The target is an ArsR family transcriptional regulator from Candidatus Woesearchaeota archaeon.

Target sequence: MLQTRRKEIMGILEKQEMTLKQLAEHFAITPKEISEDLKHISQTIKAGHKKLVQRWAVCNSCGFVFKERKRLSRPTKCPECRSEDISEQKFSIQ

Starting antibody Fv, with heavy (HC) and light (LC) chains each numbered sequentially: VH: QVQLQQSGTELKKPGASVKISCKATGYTITDSVIEWIKQRPGHGLEWIGEITGDDIFQNYNENFKGKATFTANTSSNTVYMQLSSLTSEDSAVYYCARDEDGVALSYWGQGTLVTVSA VL: DIVMTQSQKFMSTSVGDRVSVTCKASQNIYRQLAWYQEKPGQSPKTLIYSTSSRASGVPDRFTGSASGTDFTLTITNVQSEDLAEYFCQQYAGQPLTFGGGTKLEIK

Co-folded model of the target and the binder:
């Protein structure tokens, strides 16, 4: 089950860029579960010389880039300007 | 106190490879992003790419895809950059730097000189 | 790619003077602009981040400002130890890009 879902996530991310929300909705699971899958996928794809790529979340009001995060969940508020207008992270495999 | 300690000077021949280490002390790298930067004598600074300290994500400047490869060893608090198929154009000082949210490149390594000569 | 342009390669000044190093971004980078100082024989040091915020330990004679996509590092009361090359860098988009640098000479 997890190997099948992770294999399908890999196939999607090799073809297009996706958010955690889009992946979670596609598989009818939580964004937290997708985050765990991405961590495992990152190790798996190294054997094929592929890399998990992240387009960072960005505050659309002040341009703040969210890099230092322990979790991959969408940020809800900018620490610099307190705006909630955030473009969430996107992921792909290259 | 935060420090990034890089490996020492490398003298290489064309076609060889080199692996540069960047060890962090004073903080745990697994939650940070490390940027790699190239500086040739008389040239400006050029971004090579970045790696998350837990080695989950990597982003490369298109100009360095196939040239640079990043890895990390979380147990030693160290990230690495390997440069392959060295040419004279790869002769440069290479820096690692901590990318810190809202502070840019807050801490820089001391630099690693790589010299490629026949 | 976001191009960062430092049109002045060299500047000469004297101790006690005021000097401004300029940097222009090819598109909106918001406030995501840093200034680095590289002294002879040393690695770069961060002076300014977020356009105008001084990094820890940086004297208040270093200030950053912007007008649109035109960014300025101003050094007042220039000191002999300010002999360095100054680089701007944007971190609003990838690839991260640097200006070409401005070498400041102190008479």
């Amino acid at each position: 089950m997890l190997q099948t879902r992770r294999k399908e996530i890999m196939g999607i991310l090799e073809k297009q860029e996706m958010t955690l929300k889009q992946l979670a909705e596609h598989f009818a699971i939580t964004p937290k579960e997708i985050s765990e899958d991405l961590k495992h996928i990152s190790q798996t794809i190294k054997a094929g010389h592929k890399k998990l790529v992240q387009r960072w979340a960005v505050c659309n009001s002040c341009g703040f880039v969210f890099k230092e995060r322990k979790r991959l969940s969408r940020p809800t508020k900018c620490p610099e300007c307190r705006s909630e207008d955030i473009s969430e992270q996107k992921f792909s495999i290259q | 106190q935060v420090q990034l300690q890089q490996s020492g000077t490398e003298l290489k021949k064309p076609g060889a490879s080199v692996k540069i280490s960047c060890k962090a002390t004073g903080y745990t790298i697994t939650d940070s992003v490390i940027e790699w930067i190239k500086q040739r004598p008389g040239h400006g600074l050029e971004w090579i790419g970045e790696i998350t300290g837990d080695d989950i994500f990597q982003n490369y400047n298109e100009n360095f895809k196939g040239k640079a490869t990043f890895t990390a060893n979380t147990s030693s608090n160290t990230v690495y950059m390997q440069l392959s198929s060295l040419t004279s154009e790869d002769s440069a000082v290479y820096y690692c730097a901590r990318d810190e949210d809202g502070v840019a490149l807050s801490y820089w390594g001391q630099g690693t000189l790589v010299t490629v000569s026949a | 790619d976001i191009v960062m342009t430092q049109s002045q390669k060299f500047m000469s000044t004297s101790v006690g003077d005021r000097v401004s190093v300029t940097c222009k971004a090819s598109q909106n980078i918001y406030r995501q602009l840093a200034w680095y100082q590289e002294k002879p024989g040393q690695s770069p040091k961060t002076l300014i981040y977020s356009t105008s915020s001084r990094a820890s330990g940086v004297p208040d004679r270093f200030t950053g400002s912007a007008s649109g996509t035109d960014f300025t590092l101003t050094i007042t009361n220039v000191q002999s130890e300010d002999l360095a090359e100054y680089f701007c860098q944007q971190y609003a988009g990838q690839p991260l890009t640097f200006g070409g640098g401005t070498k400041l000479e102190i008479k």

All structures and binding outcomes here are computed predictions, not measurements.

## Design 1

Q: What happens with lysine in place of HC Glu35, proline in place of HC Thr52 and asparagine in place of LC Tyr30?

A: Predicted binding is far weaker than at the start, and no reliable complex emerges. HC Glu35 originally forms a salt bridge with target Lys67, which lysine would probably repel. Packing of HC Thr52 on target Trp56, and of LC Tyr30 on the target's Ser61–Gly63 loop, may also suffer.

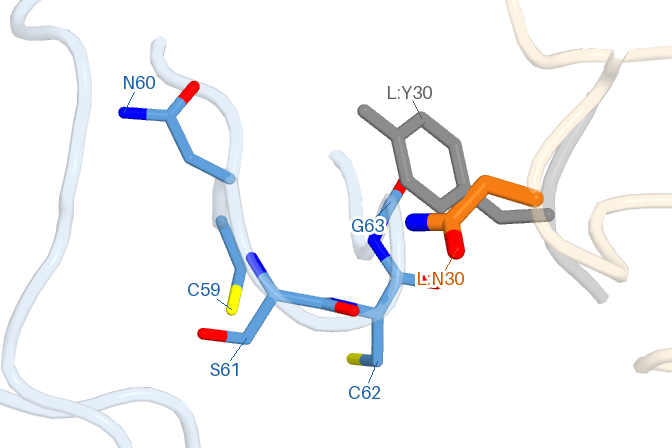
Asparagine (new, orange) in place of LC Tyr30 (old, gray), overlaid on the earlier pose beside target Ser61, Cys62 and Gly63 (blue). Here and below, any dashes link polar atoms that lie close in one sampled model; some don't hold up in repeat predictions, and the text doesn't count them.

## Design 2

Q: What about glutamate in place of HC Gln58, aspartate in place of HC Ser106 and asparagine in place of LC Tyr30?

A: Predicted affinity falls sharply, leaving the binder's placement uncertain. HC Gln58 bonds backbone to backbone with target Leu52, which glutamate could also do, and HC Ser106 has no lasting target contact. Losing the LC Tyr30 ring is a plausible cause, though it is not tested alone.

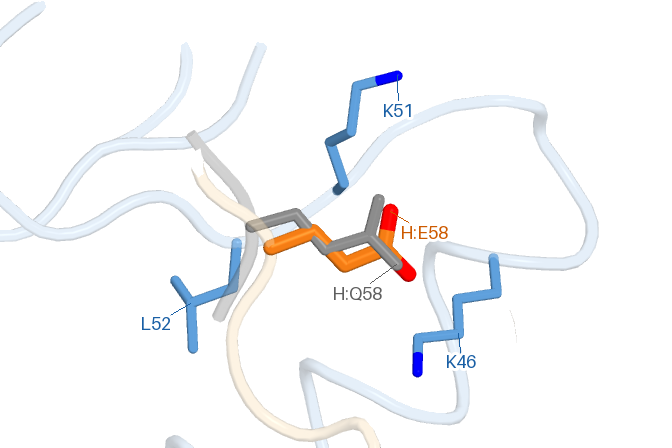
Glutamate in place of HC Gln58, with target Lys46, Lys51 and Leu52.

## Design 3

Q: How do leucine in place of HC Ile56, valine in place of HC Phe57 and arginine in place of HC Glu100 fare?

A: This is expected to be a much weaker binder, with no dependable pose. HC Phe57 normally nestles among target Leu52, Val53, Gln54, Leu72 and Phe91. Valine may be too small for this largely hydrophobic patch, although the other replacements could contribute.

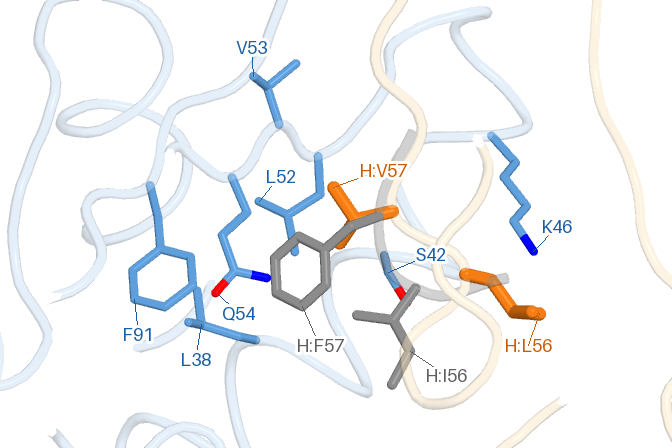
Valine in place of HC Phe57 and leucine in place of HC Ile56, overlaid on the earlier pose near target Ser42, Leu52 and Phe91.

## Design 4

Q: What follows from valine in place of HC Ile56, phenylalanine in place of LC Tyr30 and histidine in place of LC Tyr91?

A: Predicted binding is stronger, and this replaces the start as the running best. LC Phe30 still covers target Ser61–Gly63, suggesting that the hydroxyl is dispensable. HC Val56 keeps target Lys39 but loses Ser42, and LC His91 grazes target Val65 as tyrosine does. These contacts do not explain the gain.

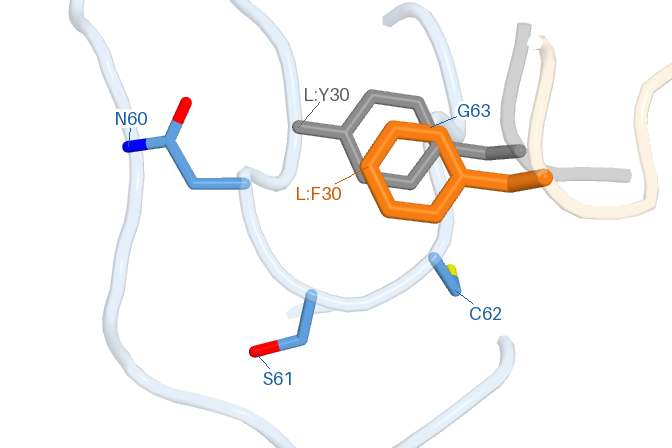
Phenylalanine in place of LC Tyr30, with target Ser61, Cys62 and Gly63.

## Design 5

Q: What is the effect of glutamate in place of HC Asp54 and leucine in place of LC Ser50?

A: Predicted affinity falls steeply. Neither acid at HC 54 holds the target steadily, and both residues at LC 50 only brush target Glu80. The cost may be indirect: HC Asp101 loses its hold on target Lys67, and the LC Gln32 hydrogen bond moves from the backbone of target Cys62 to that of Gly63.

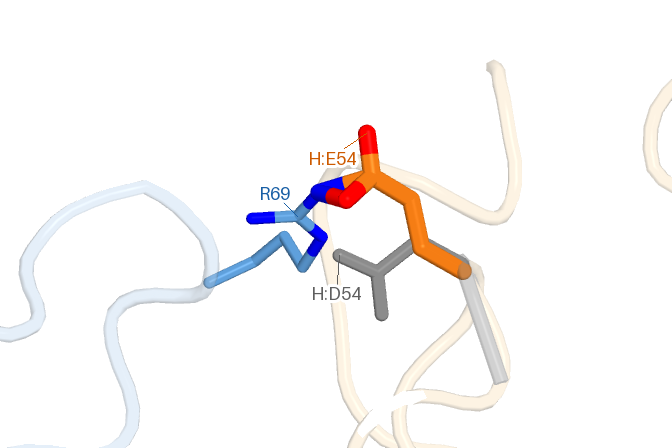
Glutamate in place of HC Asp54, with target Arg69.

## Design 6

Q: What comes of tryptophan in place of HC Asp55 and valine in place of HC Gln58?

A: Predicted binding is much weaker, and the complex is unresolved. Tryptophan cannot reproduce the aspartate's salt bridge to target Lys46, and its bulk may crowd that helix. Branched valine might also disturb the backbone pairing of HC 58 with target Leu52.

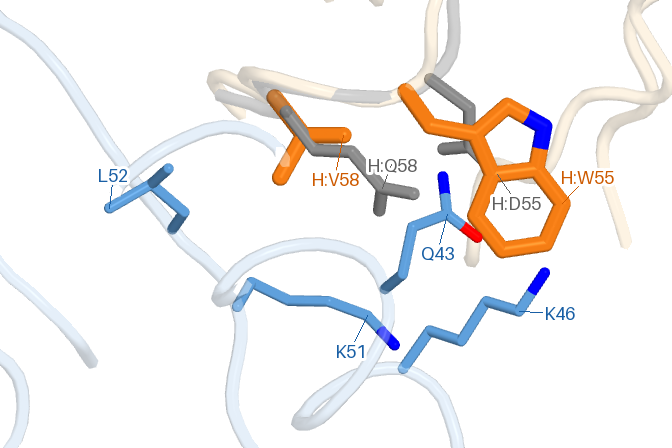
Valine in place of HC Gln58 and tryptophan in place of HC Asp55, with target Lys46, Lys51 and Leu52.

## Design 7

Q: How does the binder respond to glutamate in place of HC Val56 and glutamine in place of HC Phe57?

A: It is expected to be a far weaker binder and cannot be placed reliably. The valine rests against target Lys39, and the phenylalanine against target Leu52, Gln54, Leu72 and Phe91. Polar side chains are costly to bury, which probably makes them poor substitutes.

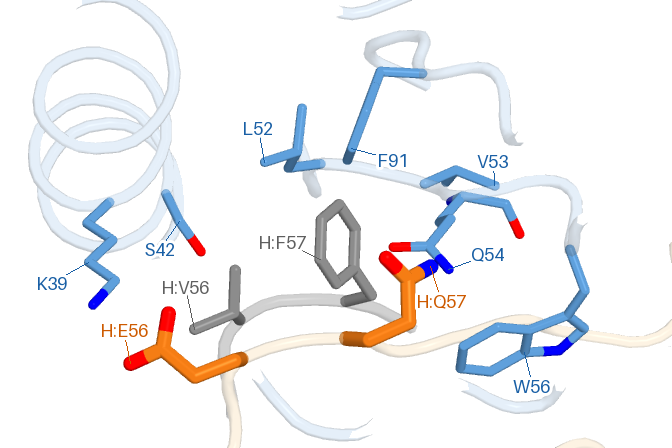
Glutamine in place of HC Phe57 and glutamate in place of HC Val56, with target Lys39, Leu52 and Phe91.

## Design 8

Q: What about tryptophan in place of HC Phe57, leucine in place of HC Asn59 and threonine in place of LC Phe30?

A: Predicted affinity falls a long way, with no trustworthy structure. Tryptophan may overfill the site by target Phe91, leucine cannot copy the asparagine's hydrogen bond to the target Gln54 backbone, and threonine offers target Ser61–Gly63 no ring. Any of these could matter.

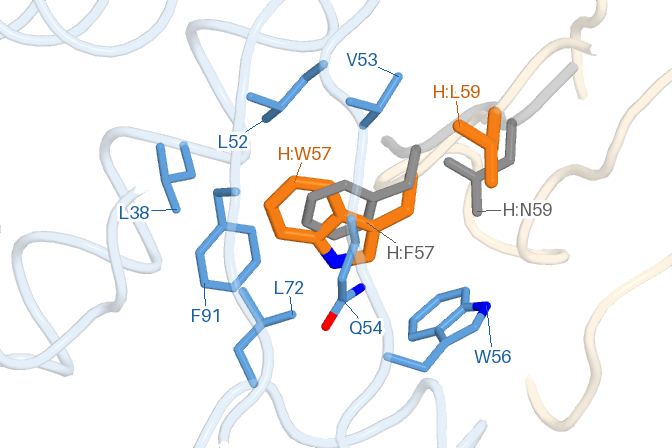
Tryptophan in place of HC Phe57 and leucine in place of HC Asn59, with target Leu52, Gln54 and Phe91.

## Design 9

Q: What happens with asparagine in place of HC Asp101, glycine in place of HC Val103 and tyrosine in place of LC Ala92?

A: Predicted affinity rises, making this the running best. Where alanine only skims the target, LC Tyr92 lies against target Val58 and Gly63. HC Asn101 gives up the aspartate's bond to the target Lys67 backbone, while HC Gly103 now just reaches that lysine. The added aromatic packing may help, but its share is unknown.

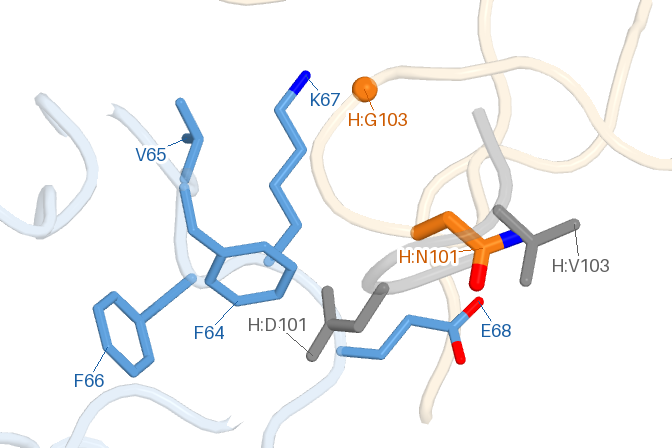
Asparagine in place of HC Asp101 and glycine in place of HC Val103, with target Phe64, Lys67 and Glu68.

## Design 10

Q: How do methionine in place of HC Glu50, glutamine in place of HC Asn59 and leucine in place of LC Arg31 fare?

A: Predicted binding is far weaker, and no clear pose forms. In the running best, HC Glu50 hydrogen-bonds to target Trp56 and pairs with target Lys67, while LC Arg31 pairs with target Glu80. Losing these salt bridges is a likely cause. Glutamine may also fit poorly against the target Gln54 backbone.

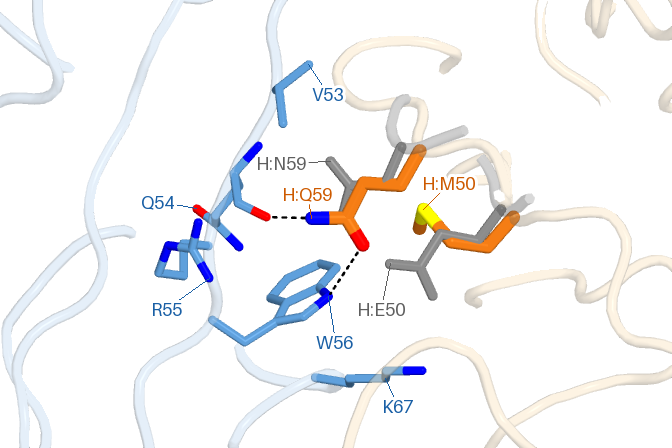
Glutamine in place of HC Asn59 and methionine in place of HC Glu50, with target Gln54, Trp56 and Lys67.

## Design 11

Q: What follows from tyrosine in place of HC Ser32, threonine in place of HC Phe57 and tryptophan in place of LC Gln94?

A: This is expected to be a weaker binder. HC Thr57 gains a hydrogen bond to target Gln54 but no longer reaches Leu72. LC Trp94 turns light contact with target Trp56 and Lys67 into packing, and HC Tyr32 grazes target Arg69. These additions seem not to repay the lost phenyl ring.

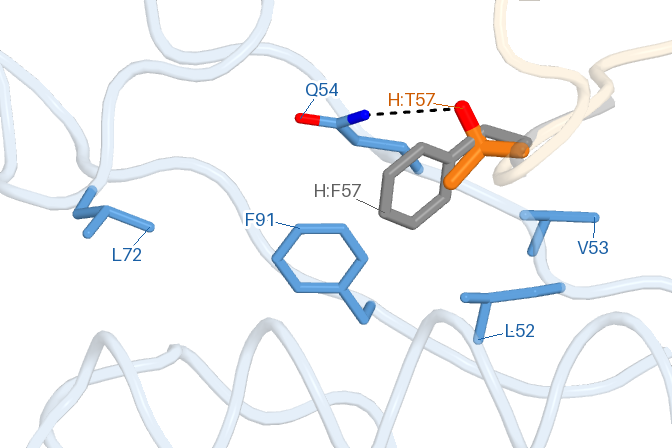
Threonine in place of HC Phe57, with target Leu52, Gln54, Leu72 and Phe91.

## Design 12

Q: What is the effect of glycine in place of HC Asp55 and aspartate in place of HC Asn59?

A: Predicted binding is weaker. Glycine loses the salt bridge to target Lys46 and may loosen its own loop. HC Asp59 trades the hydrogen bond to the target Gln54 backbone for contact with Val53. This design alone cannot separate those effects.

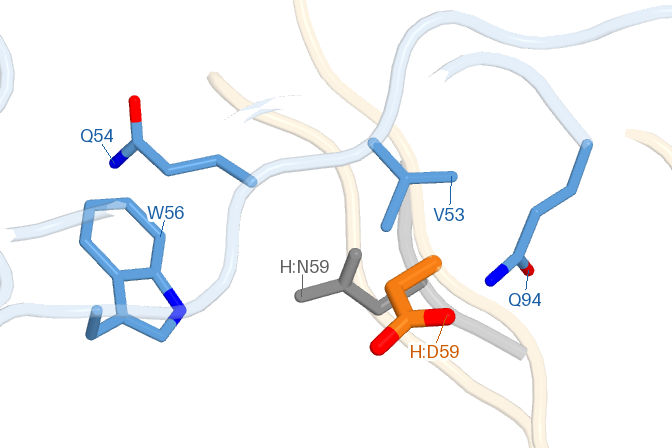
Aspartate in place of HC Asn59, with target Val53, Gln54, Trp56 and Gln94.

## Design 13

Q: What comes of aspartate in place of HC Asn59 and proline in place of HC Asp99?

A: Predicted affinity rises, and both replacements join the running best. HC Asp59 makes the same trade as before, while HC Pro99 stays against target Lys67 without the salt bridge. Elsewhere, HC Thr52, Phe57 and Glu100 gain packing on target Trp56, Val53 and Glu68, respectively. Proline may stiffen its loop in a useful shape, and glycine now looks the likelier problem in design 12.

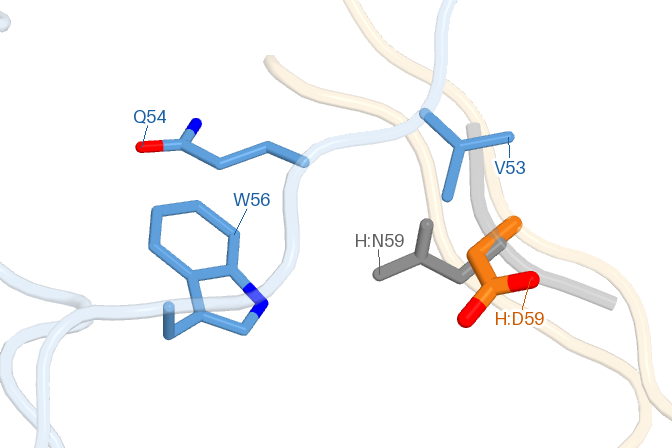
Aspartate in place of HC Asn59, with target Val53, Gln54 and Trp56.

## Design 14

Q: What about glutamate in place of HC Asp31, threonine in place of HC Asp55 and arginine in place of HC Glu100?

A: Predicted binding is essentially unchanged, so the running best stands. HC Arg100 turns a like-charge pairing with target Glu68 into a salt bridge. However, HC Glu31 loses the bridge to target Lys70, and HC Thr55 holds target Lys46 by a hydrogen bond instead of a charge pair. Gains and losses may cancel.

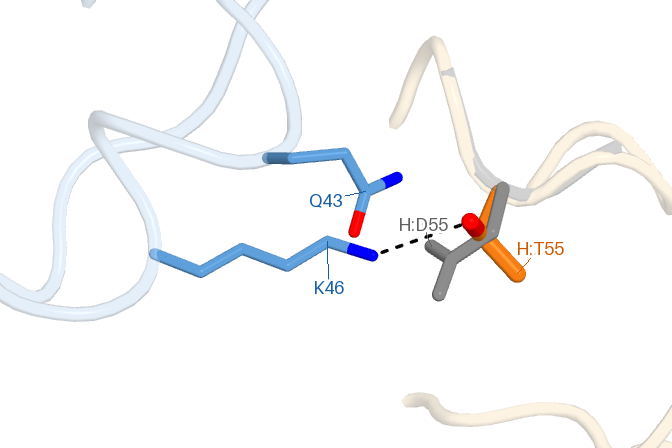
Threonine in place of HC Asp55, with target Gln43 and Lys46.

## Design 15

Q: How do aspartate in place of HC Val56, leucine in place of HC Phe57 and phenylalanine in place of HC Asn101 fare?

A: Predicted affinity falls sharply. HC Leu57 misses target Val53 and Leu72, which the ring reaches, and HC Phe101 loses the backbone hydrogen bond to target Glu68. HC Asp56 keeps target Lys39 and bonds through its backbone to target Ser42, apparently too little to compensate.

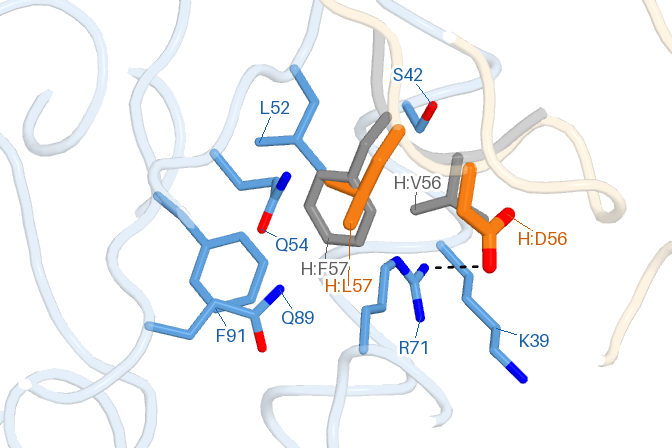
Leucine in place of HC Phe57 and aspartate in place of HC Val56, with target Lys39, Ser42, Leu52 and Phe91.

## Design 16

Q: What happens with tryptophan in place of HC Phe57 and leucine in place of LC Gln32?

A: A much weaker binder is expected, with no settled pose. The larger ring may not fit among target Leu52, Leu72 and Phe91. Leucine also cannot supply the glutamine's hydrogen bonds to target Glu80 and the Cys62 backbone, so either replacement could be responsible.

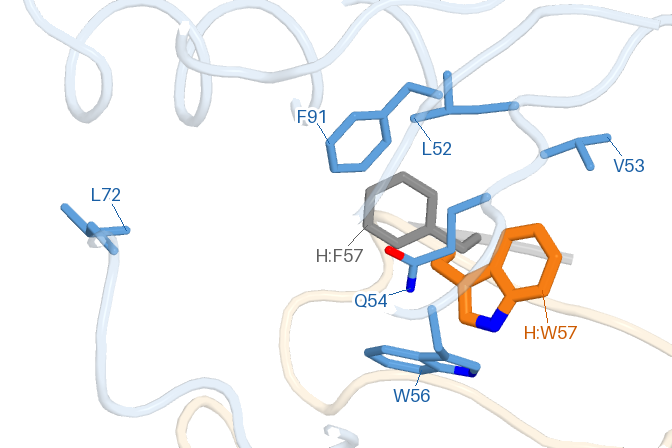
Tryptophan in place of HC Phe57, with target Leu52, Leu72 and Phe91.

## The overall best

Design 13 is the overall best, with a confidently modelled interface and far stronger predicted binding than the start. It carries HC Val56, Asp59, Pro99, Asn101 and Gly103, with LC Phe30, His91 and Tyr92.

Final sequence: VH: QVQLQQSGTELKKPGASVKISCKATGYTITDSVIEWIKQRPGHGLEWIGEITGDDVFQDYNENFKGKATFTANTSSNTVYMQLSSLTSEDSAVYYCARPENGGALSYWGQGTLVTVSA VL: DIVMTQSQKFMSTSVGDRVSVTCKASQNIFRQLAWYQEKPGQSPKTLIYSTSSRASGVPDRFTGSASGTDFTLTITNVQSEDLAEYFCQQHYGQPLTFGGGTKLEIK

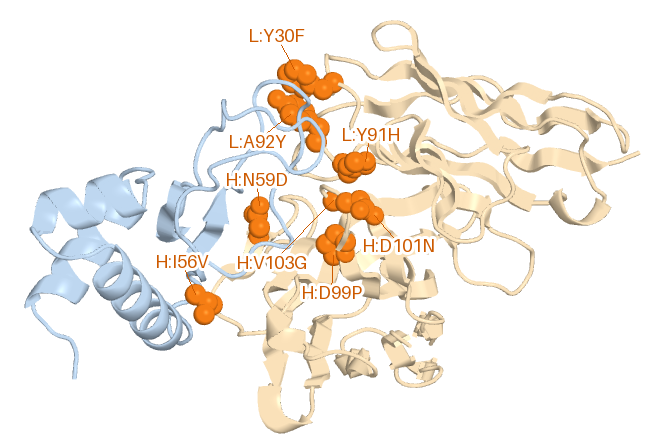
The final complex, with the target pale blue, the binder pale orange and side chains that differ from the start as orange spheres.

## What this target wants

Because replacements always come in groups, preferences at single positions are inferences. The predictions favor phenylalanine at HC 57, against target Leu52, Leu72 and Phe91: every design with a smaller, larger or polar residue there fares worse. They also favor aromatic rings at LC 30 and LC 92 along the target's Val58–Gly63 stretch, and a compact hydrophobic residue at HC 56.

Around this packing, the predictions favor complementary charges: HC Glu35 and Glu50 for target Lys67, HC Asp31 for target Lys70, and LC Arg31 for target Glu80. HC 55 suits aspartate, or perhaps threonine, to engage target Lys46. LC Gln32 and the HC Gln58 backbone supply hydrogen bonds worth keeping. Some polar contacts can be traded away, as the favored pairing of HC Asp59 with Pro99 shows.

The predictions argue against a positive charge at HC 35, tryptophan or glycine at HC 55, small polar residues at LC 30, and hydrophobic replacements for HC Glu50, LC Arg31 or LC Gln32.